# Tuning a minibinder against a Spo0A C-terminal domain protein

A glutamate near the start of a helix stood out at this site, a negative charge beside a patch of alanine, leucine and isoleucine. It belonged to the target, a sporulation initiation factor Spo0A C-terminal domain-containing protein from Eubacteriales.

Target sequence: MSKIFINVGIPPHIKGYNFLREGVKMAVEDPEIINNITKRLYPSIGEKYNTTASKVERAIRHAIEVAWNRGRIETINSILGVRAYIGAEKPTNGEFIALVADKMLLEQTD

Starting 71-residue minibinder: SINLSEEQRRALRKVLRRFRFWIGLMASGDISHRMAEYFFREIAEEIARRLGISYEDAERILEEYIRRLRQ

At the start, binder Ser32 hydrogen-bonded to that glutamate, Glu95, with binder Trp22, Ile31 and Met35 gathered around it. Binder Phe21 and Leu25 covered the neighbouring nonpolar surface. Nothing was measured in a lab: every structure and effect came from computational prediction. A script chose each step's replacements and applied them to the running best binder.

## 1. Asp30 to Pro

Asp30, in the binder's loop between its first two helices, grazed target Ile37, Thr92 and Gly94. With proline there, the design ranked lower. Pro30 met target Asn35 and binder Arg34 gained a salt bridge to target Glu89, but binder Leu25, Ile31 and Met35 lost packing. The rigid ring may have shifted the loop.

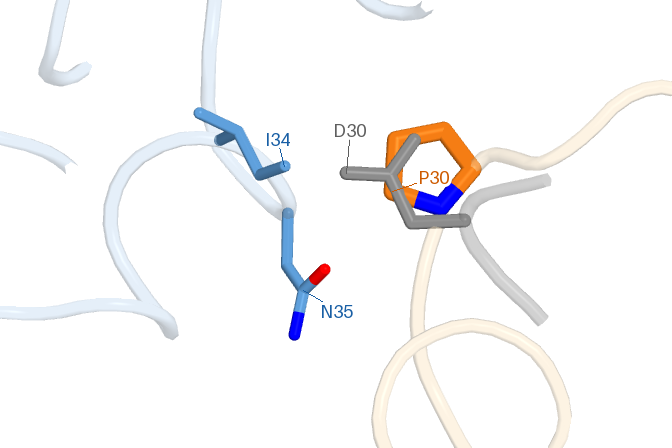
Asp30 to Pro near target Ile34 and Asn35, with the old binder laid onto the new pose (old side chain gray, new orange, target residues blue). Here and below, any dashes link polar atoms that lie close in one sampled model; the text counts only contacts that most of the models share.

## 2. Trp22 to Glu

Trp22, on the first helix, lay across target Glu95, Ala98 and Leu99. Glutamate was predicted to be severely damaging, and no reliable complex emerged. It probably both uncovered nonpolar surface and put a negative charge near the target's acidic Glu95 and Asp102.

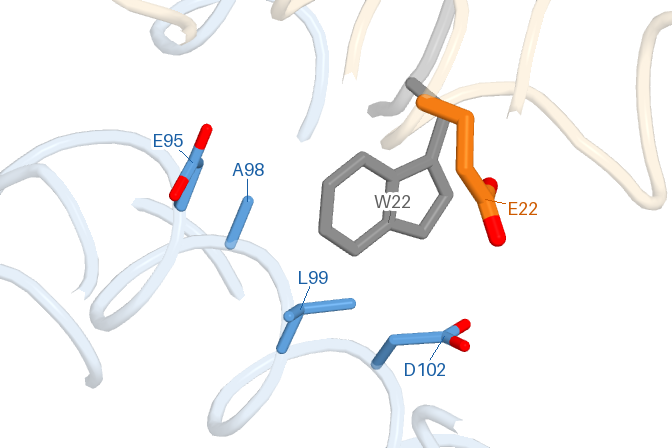
Trp22 to Glu beside target Glu95, Ala98, Leu99 and Asp102.

## 3. Arg20 to Leu, Phe21 to Glu, Trp22 to Asn, Leu25 to Tyr

Alongside Trp22, Arg20 touched target Pro31 and Leu25 touched target Ile34 and Gly94. Phe21 sat among target Ala27, Pro31, Ile34, Ala101, Asp102 and Leu105. The variant ranked far lower and could not be placed with confidence. Making both aromatic residues polar was a plausible cause.

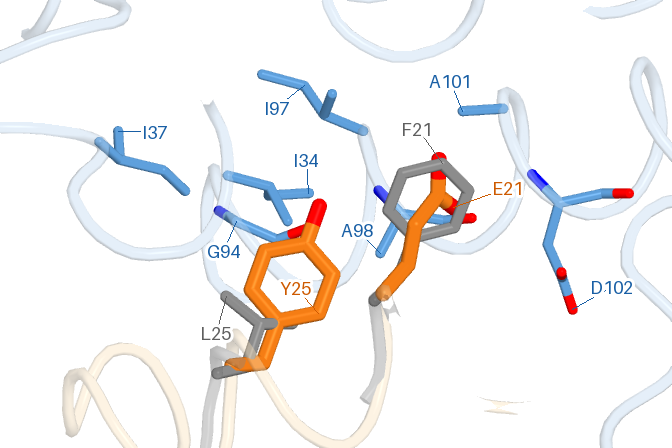
Phe21 to Glu and Leu25 to Tyr, laid onto the earlier pose, near target Ile34, Ala98 and Asp102.

## 4. Arg18 to Lys, Phe21 to Leu, Asp30 to Tyr, Ser32 to Asp

Arg18 brushed target Asp102, Phe21 filled its pocket, Asp30 made only light contact, and Ser32 bonded to target Glu95. The modelled interaction got much weaker, leaving no dependable pose. Asp32 may have repelled that glutamate, though the other replacements could also have contributed.

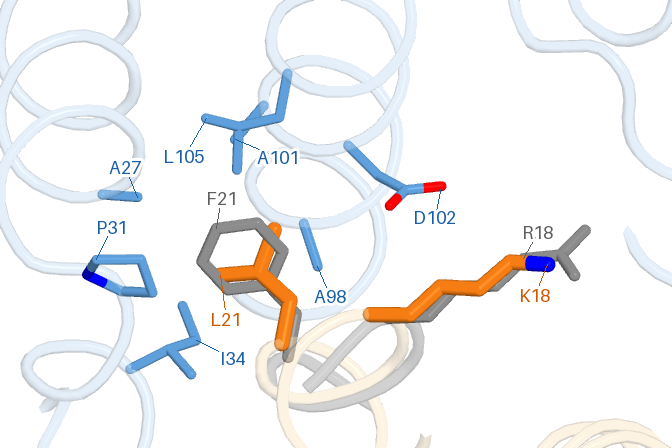
Phe21 to Leu and Arg18 to Lys near target Pro31, Asp102 and Leu105.

## 5. Leu25 to Ala, Asp30 to Glu, Ser32 to Phe, Arg34 to Tyr

Leu25 rested on target Ile34 and Ser32 held target Glu95, while Asp30 and the second helix's Arg34 only skimmed the surface. This set was predicted to diminish binding sharply. No trustworthy arrangement remained, perhaps because alanine covered less surface and phenylalanine lacked serine's hydroxyl.

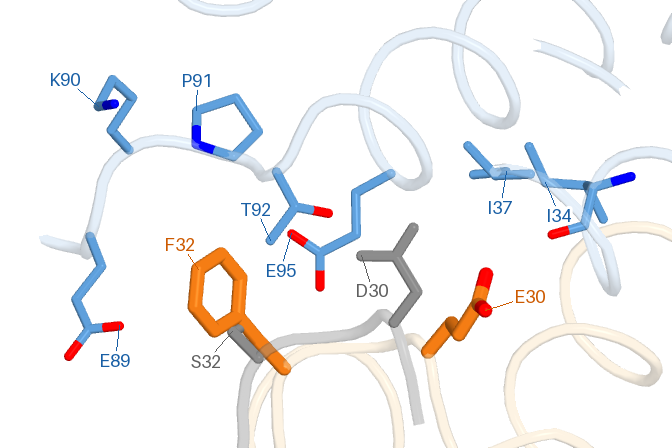
Ser32 to Phe and Asp30 to Glu near target Ile37, Thr92 and Glu95.

## 6. Arg20 to Ala, Asp30 to Gly, Arg34 to Lys, Phe39 to Tyr

Arg20 leaned on target Pro31; the others made marginal contacts, including Phe39 with target Val82. The design ranked far lower, with its placement uncertain. Such modest contacts did not explain the drop, although glycine may have loosened the loop.

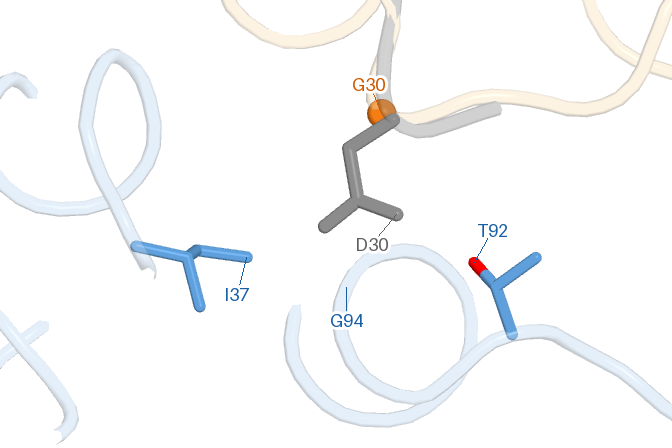
Asp30 to Gly beside target Ile37, Thr92 and Gly94.

## 7. Asn3 to Pro, Trp22 to Arg, Gly24 to Leu, Ser32 to Arg

Asn3 had no steady partner, Gly24 just reached target Asn35, and Trp22 and Ser32 both met target Glu95. The combination was predicted to be advantageous and replaced the starting design as the running best.

Arg32 kept the backbone hydrogen bond to target Glu95, formed salt bridges with target Glu89 and Glu95, and bonded to the target backbone at Glu89 and Lys90. Arg22 paired with target Asp102, Leu24 covered target Pro31, Glu32 and Ile34, and Pro3 made no lasting contact. Matching the acidic surface and adding packing probably helped, but no single replacement could be credited.

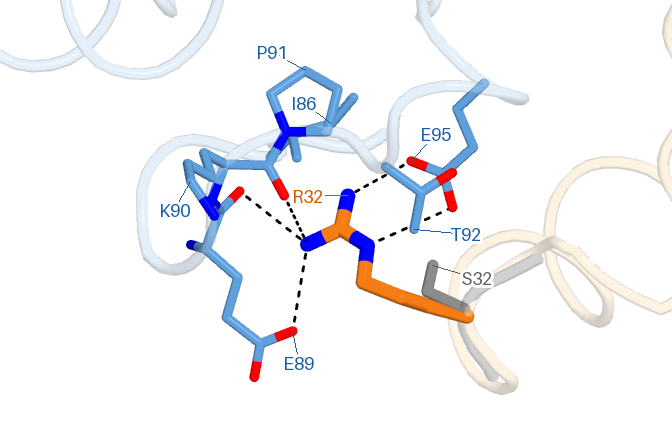
Ser32 to Arg among target Glu89, Lys90, Thr92 and Glu95.

## 8. Leu24 to Ala, Leu25 to Val, Ile31 to Leu, Tyr38 to Gly

Both leucines touched target Ile34, while Ile31 lay against target Glu95 and Tyr38 against target Ala84. The variant was predicted to bind far more weakly and lacked a credible pose. Shrinking three side chains at once likely removed too much packing.

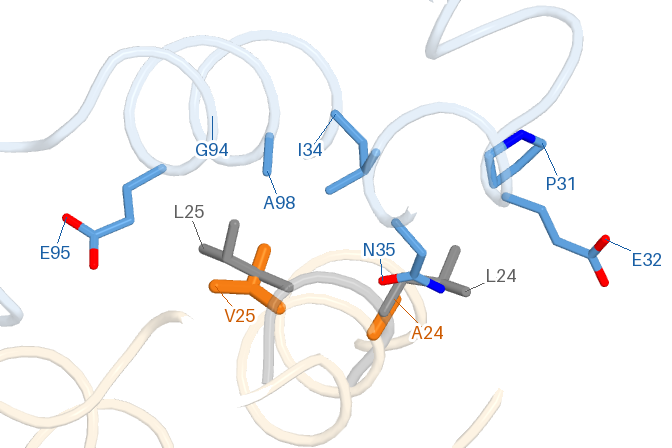
Leu25 to Val and Leu24 to Ala near target Pro31, Ile34 and Ala98.

## 9. Leu25 to Phe

Leu25 nestled among target Ile34, Gly94, Glu95 and Ala98. This replacement alone ranked far lower, giving no reliable complex. Since phenylalanine is also hydrophobic, shape was the likely problem: a rigid ring may not fit where the helices approach closely.

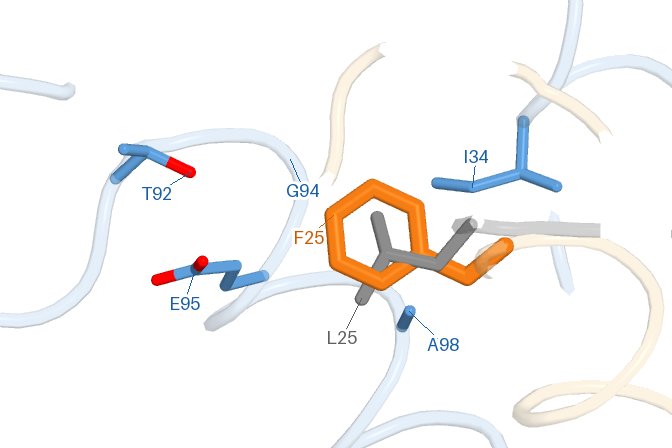
Leu25 to Phe beside target Ile34, Gly94, Glu95 and Ala98.

## 10. Arg18 to Pro, Ala27 to Val, Ser28 to Ala, Leu69 to Val

Arg18 formed a salt bridge with target Asp102 and touched target Leu106. Ser28 and Leu69 made backbone hydrogen bonds to target Asn35, which Ala27 grazed. These replacements were predicted to be highly damaging, and the pose became uncertain. Proline may have disrupted the first helix as well as removing a charge pair.

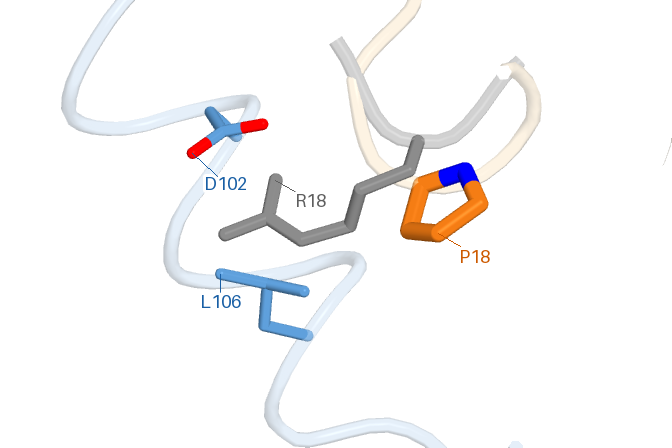
Arg18 to Pro near target Asp102 and Leu106.

## 11. Asp30 to Ile

In the running best, Asp30 hydrogen-bonded with target Thr92 and the backbone of target Gly94. Isoleucine was predicted to boost binding and was carried forward.

Ile30 settled against target Ile34, Ile37 and Gly94, suggesting that this patch suited a branched hydrophobic side chain, without the backbone constraint of proline. Binder Phe19 gained contact with target Leu106 and binder Met35 with target Leu99, although the losses included binder Arg18's salt bridge.

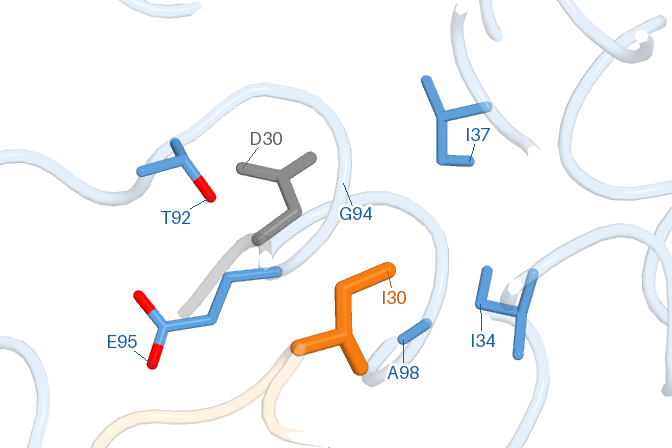
Asp30 to Ile beside target Ile34, Ile37, Thr92 and Gly94.

## 12. Leu24 to Lys, Leu25 to Glu, Arg32 to Phe, Phe39 to Tyr

The leucines covered target Ile34, Arg32 paired with target Glu95, and Phe39 now rested on target Val82 and Leu99. The modelled interaction became far weaker, without a convincing arrangement. Putting charges on nonpolar surface while removing a salt bridge was probably costly.

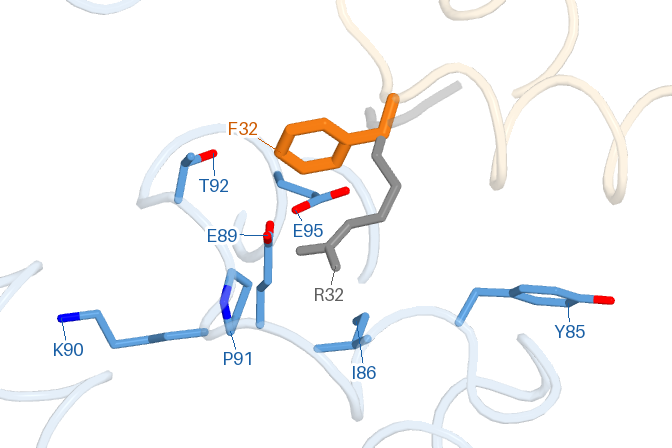
Arg32 to Phe, laid onto the earlier pose, near target Glu89, Lys90 and Glu95.

## 13. Phe21 to Met, Arg22 to Leu, Arg32 to Gln, Phe39 to Asp

The arginines formed salt bridges with target Asp102 and Glu95, while Phe21 and Phe39 covered patches around target Leu105 and Leu99. The result ranked far lower and could not be positioned reliably. Losing two positive charges and adding an acid likely suited this acidic site poorly.

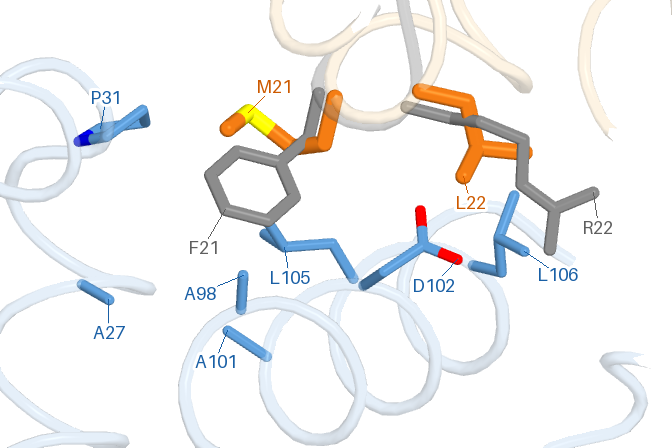
Phe21 to Met and Arg22 to Leu, laid onto the earlier pose, near target Pro31, Asp102 and Leu105.

## 14. Phe19 to Met, Leu25 to Ala, Tyr38 to Arg, Phe39 to Met

On the target, Phe19 touched Leu106; Leu25 touched Ile34 and Ala98; Tyr38 lay along Val82, Arg83 and Tyr85; and Phe39 spanned Val82 and Leu99. The variant was predicted to bind more weakly.

Neither methionine held a steady contact, and Ala25 scarcely reached its partners. Arg38 bonded to the backbone of target Arg83 but sat near its positive charge. Thinner packing and repulsion may both have mattered.

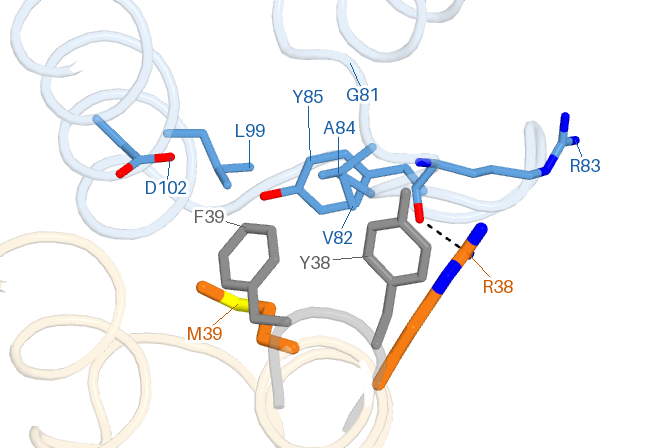
Tyr38 to Arg and Phe39 to Met near target Val82, Arg83, Tyr85 and Leu99.

## 15. Phe39 to Ala

Phe39 bridged Val82 in a target loop and Leu99 in a target helix. Trimming it was predicted to diminish binding greatly. Ala39 held neither partner, binder Met35 lost target Leu99, and binder Arg32 lost its bond to the backbone of target Glu89. The ring apparently helped seat other interface residues too.

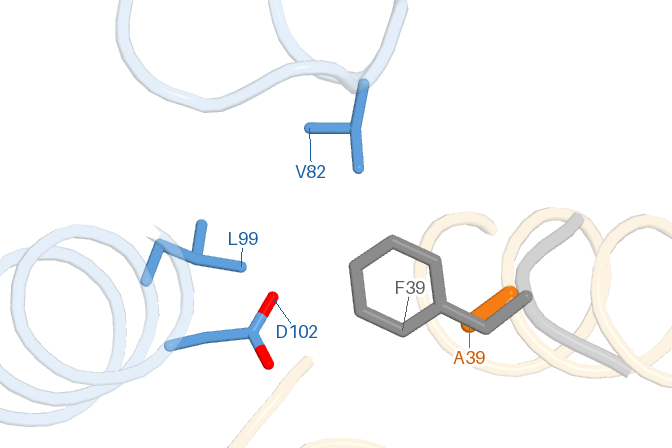
Phe39 to Ala beside target Val82, Leu99 and Asp102.

## 16. Phe21 to Thr, Ile30 to Asn, Arg34 to Glu, Tyr38 to Glu

Phe21 and Ile30 occupied their nonpolar patches, Arg34 brushed target Tyr85, and Tyr38 lay along the same target loop. The design ranked far lower, with no dependable pose. Lost hydrophobic contact and extra negative charge were both reasonable suspects.

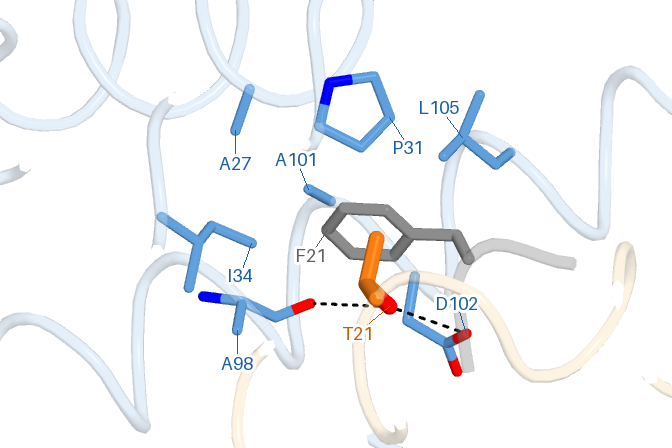
Phe21 to Thr among target Pro31, Ile34, Ala101 and Leu105.

## 17. Arg20 to Ser, Leu25 to Val, Ile31 to Leu, Glu42 to Leu

Arg20 and Glu42 had no steady target partners, Leu25 touched target Ile34 and Ala98, and Ile31 touched target Glu95. The modelled interaction got stronger, making this the running best.

Val25 and Leu31 kept the same partners, and Ser20 and Leu42 gained none, so the contacts did not explain the improvement. Val25 and Leu31 had also appeared in step 8, which suggested that Ala24 or Gly38 drove that drop, though the background differed.

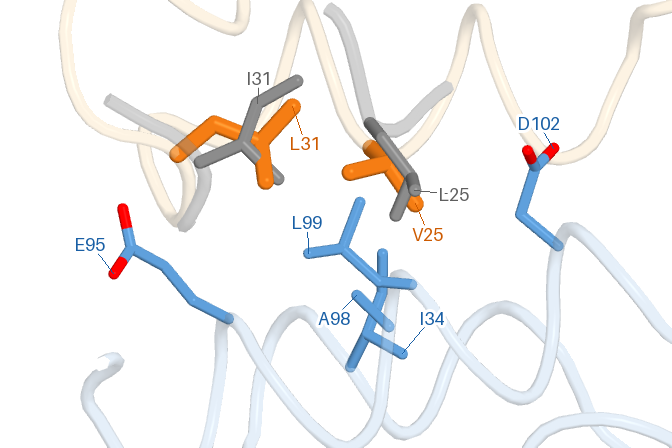
Leu25 to Val and Ile31 to Leu near target Ile34, Glu95 and Ala98.

## 18. Phe19 to Ser, Arg32 to Ser, Tyr38 to Ala, Phe39 to Lys

Phe19 touched target Leu106, Arg32 held target Glu95, and Tyr38 and Phe39 shared target Val82. The set was predicted to be very damaging, and no reliable complex remained. Given step 15, losing Phe39 might have been enough, even with the other rings and the salt bridge intact.

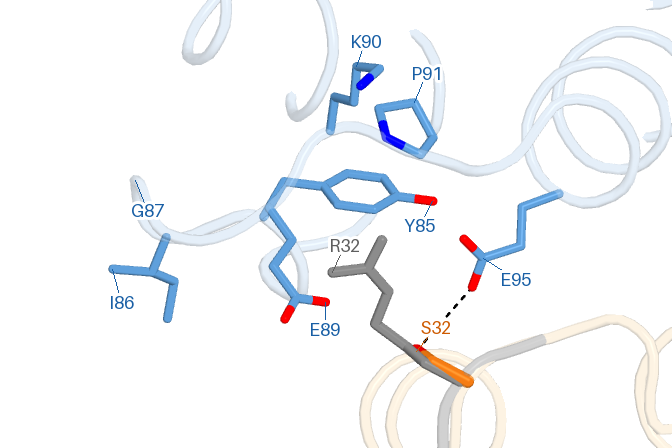
Arg32 to Ser near target Glu89, Lys90 and Glu95.

## 19. Arg32 to Leu

Arg32 linked target Glu95 with the target backbone at Glu89 and Lys90. Leucine ranked lower and was not kept. Only the backbone hydrogen bond to target Glu95 survived, suggesting that arginine's charged, hydrogen-bonding tip made its own contribution.

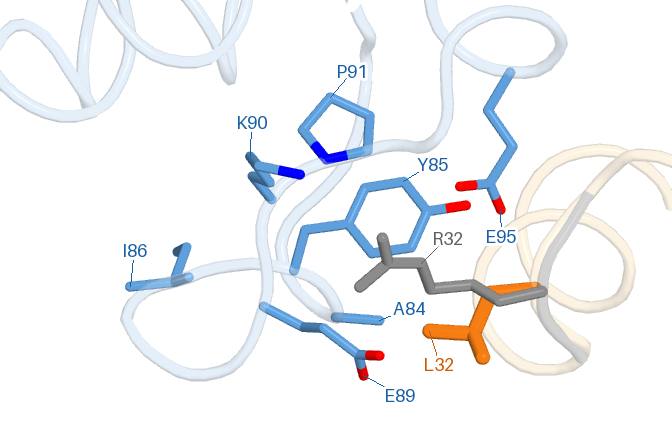
Arg32 to Leu near target Tyr85, Glu89, Lys90 and Glu95.

## The overall best and what the predictions favored

The step 17 design was the overall best, ranking far higher than the start, with a confidently predicted interface. It carried Pro3, Arg22, Leu24 and Arg32 from step 7, Ile30 from step 11, and Ser20, Val25, Leu31 and Leu42 from step 17.

Final sequence: SIPLSEEQRRALRKVLRRFSFRILVMASGILRHRMAEYFFRLIAEEIARRLGISYEDAERILEEYIRRLRQ

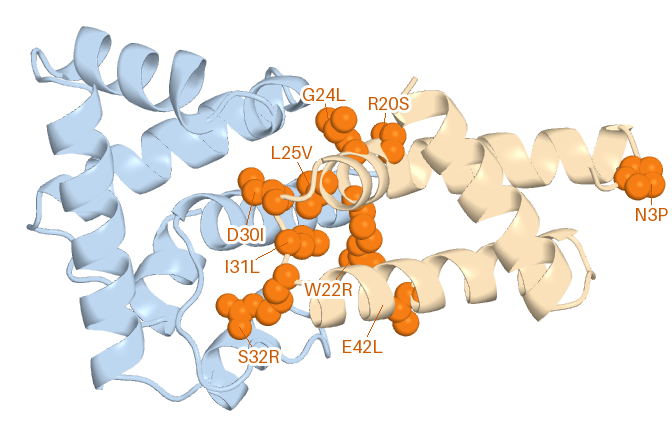
The final complex, with the target pale blue, the binder pale orange and side chains that differ from the start as orange spheres.

The predictions favored broad hydrophobic contact combined with well-placed positive charges. Single replacements gave the clearest evidence: an aromatic ring at binder position 39 over target Val82 and Leu99, isoleucine at 30 against target Ile37, and arginine at 32 for target Glu95 and the nearby backbone. Position 25 suited valine or leucine against target Ile34 and Ala98. Support for binder Phe21 in its pocket, Arg22 beside target Asp102, Leu24 on target Pro31 and Tyr38 along the target loop came only from contacts and combined replacements.

The predictions disfavored an acid at binder position 22, a bulky ring at 25, proline at 30 and a small side chain at 39. Less directly, they also argued against proline within the first helix and polar or charged side chains on the nonpolar patches.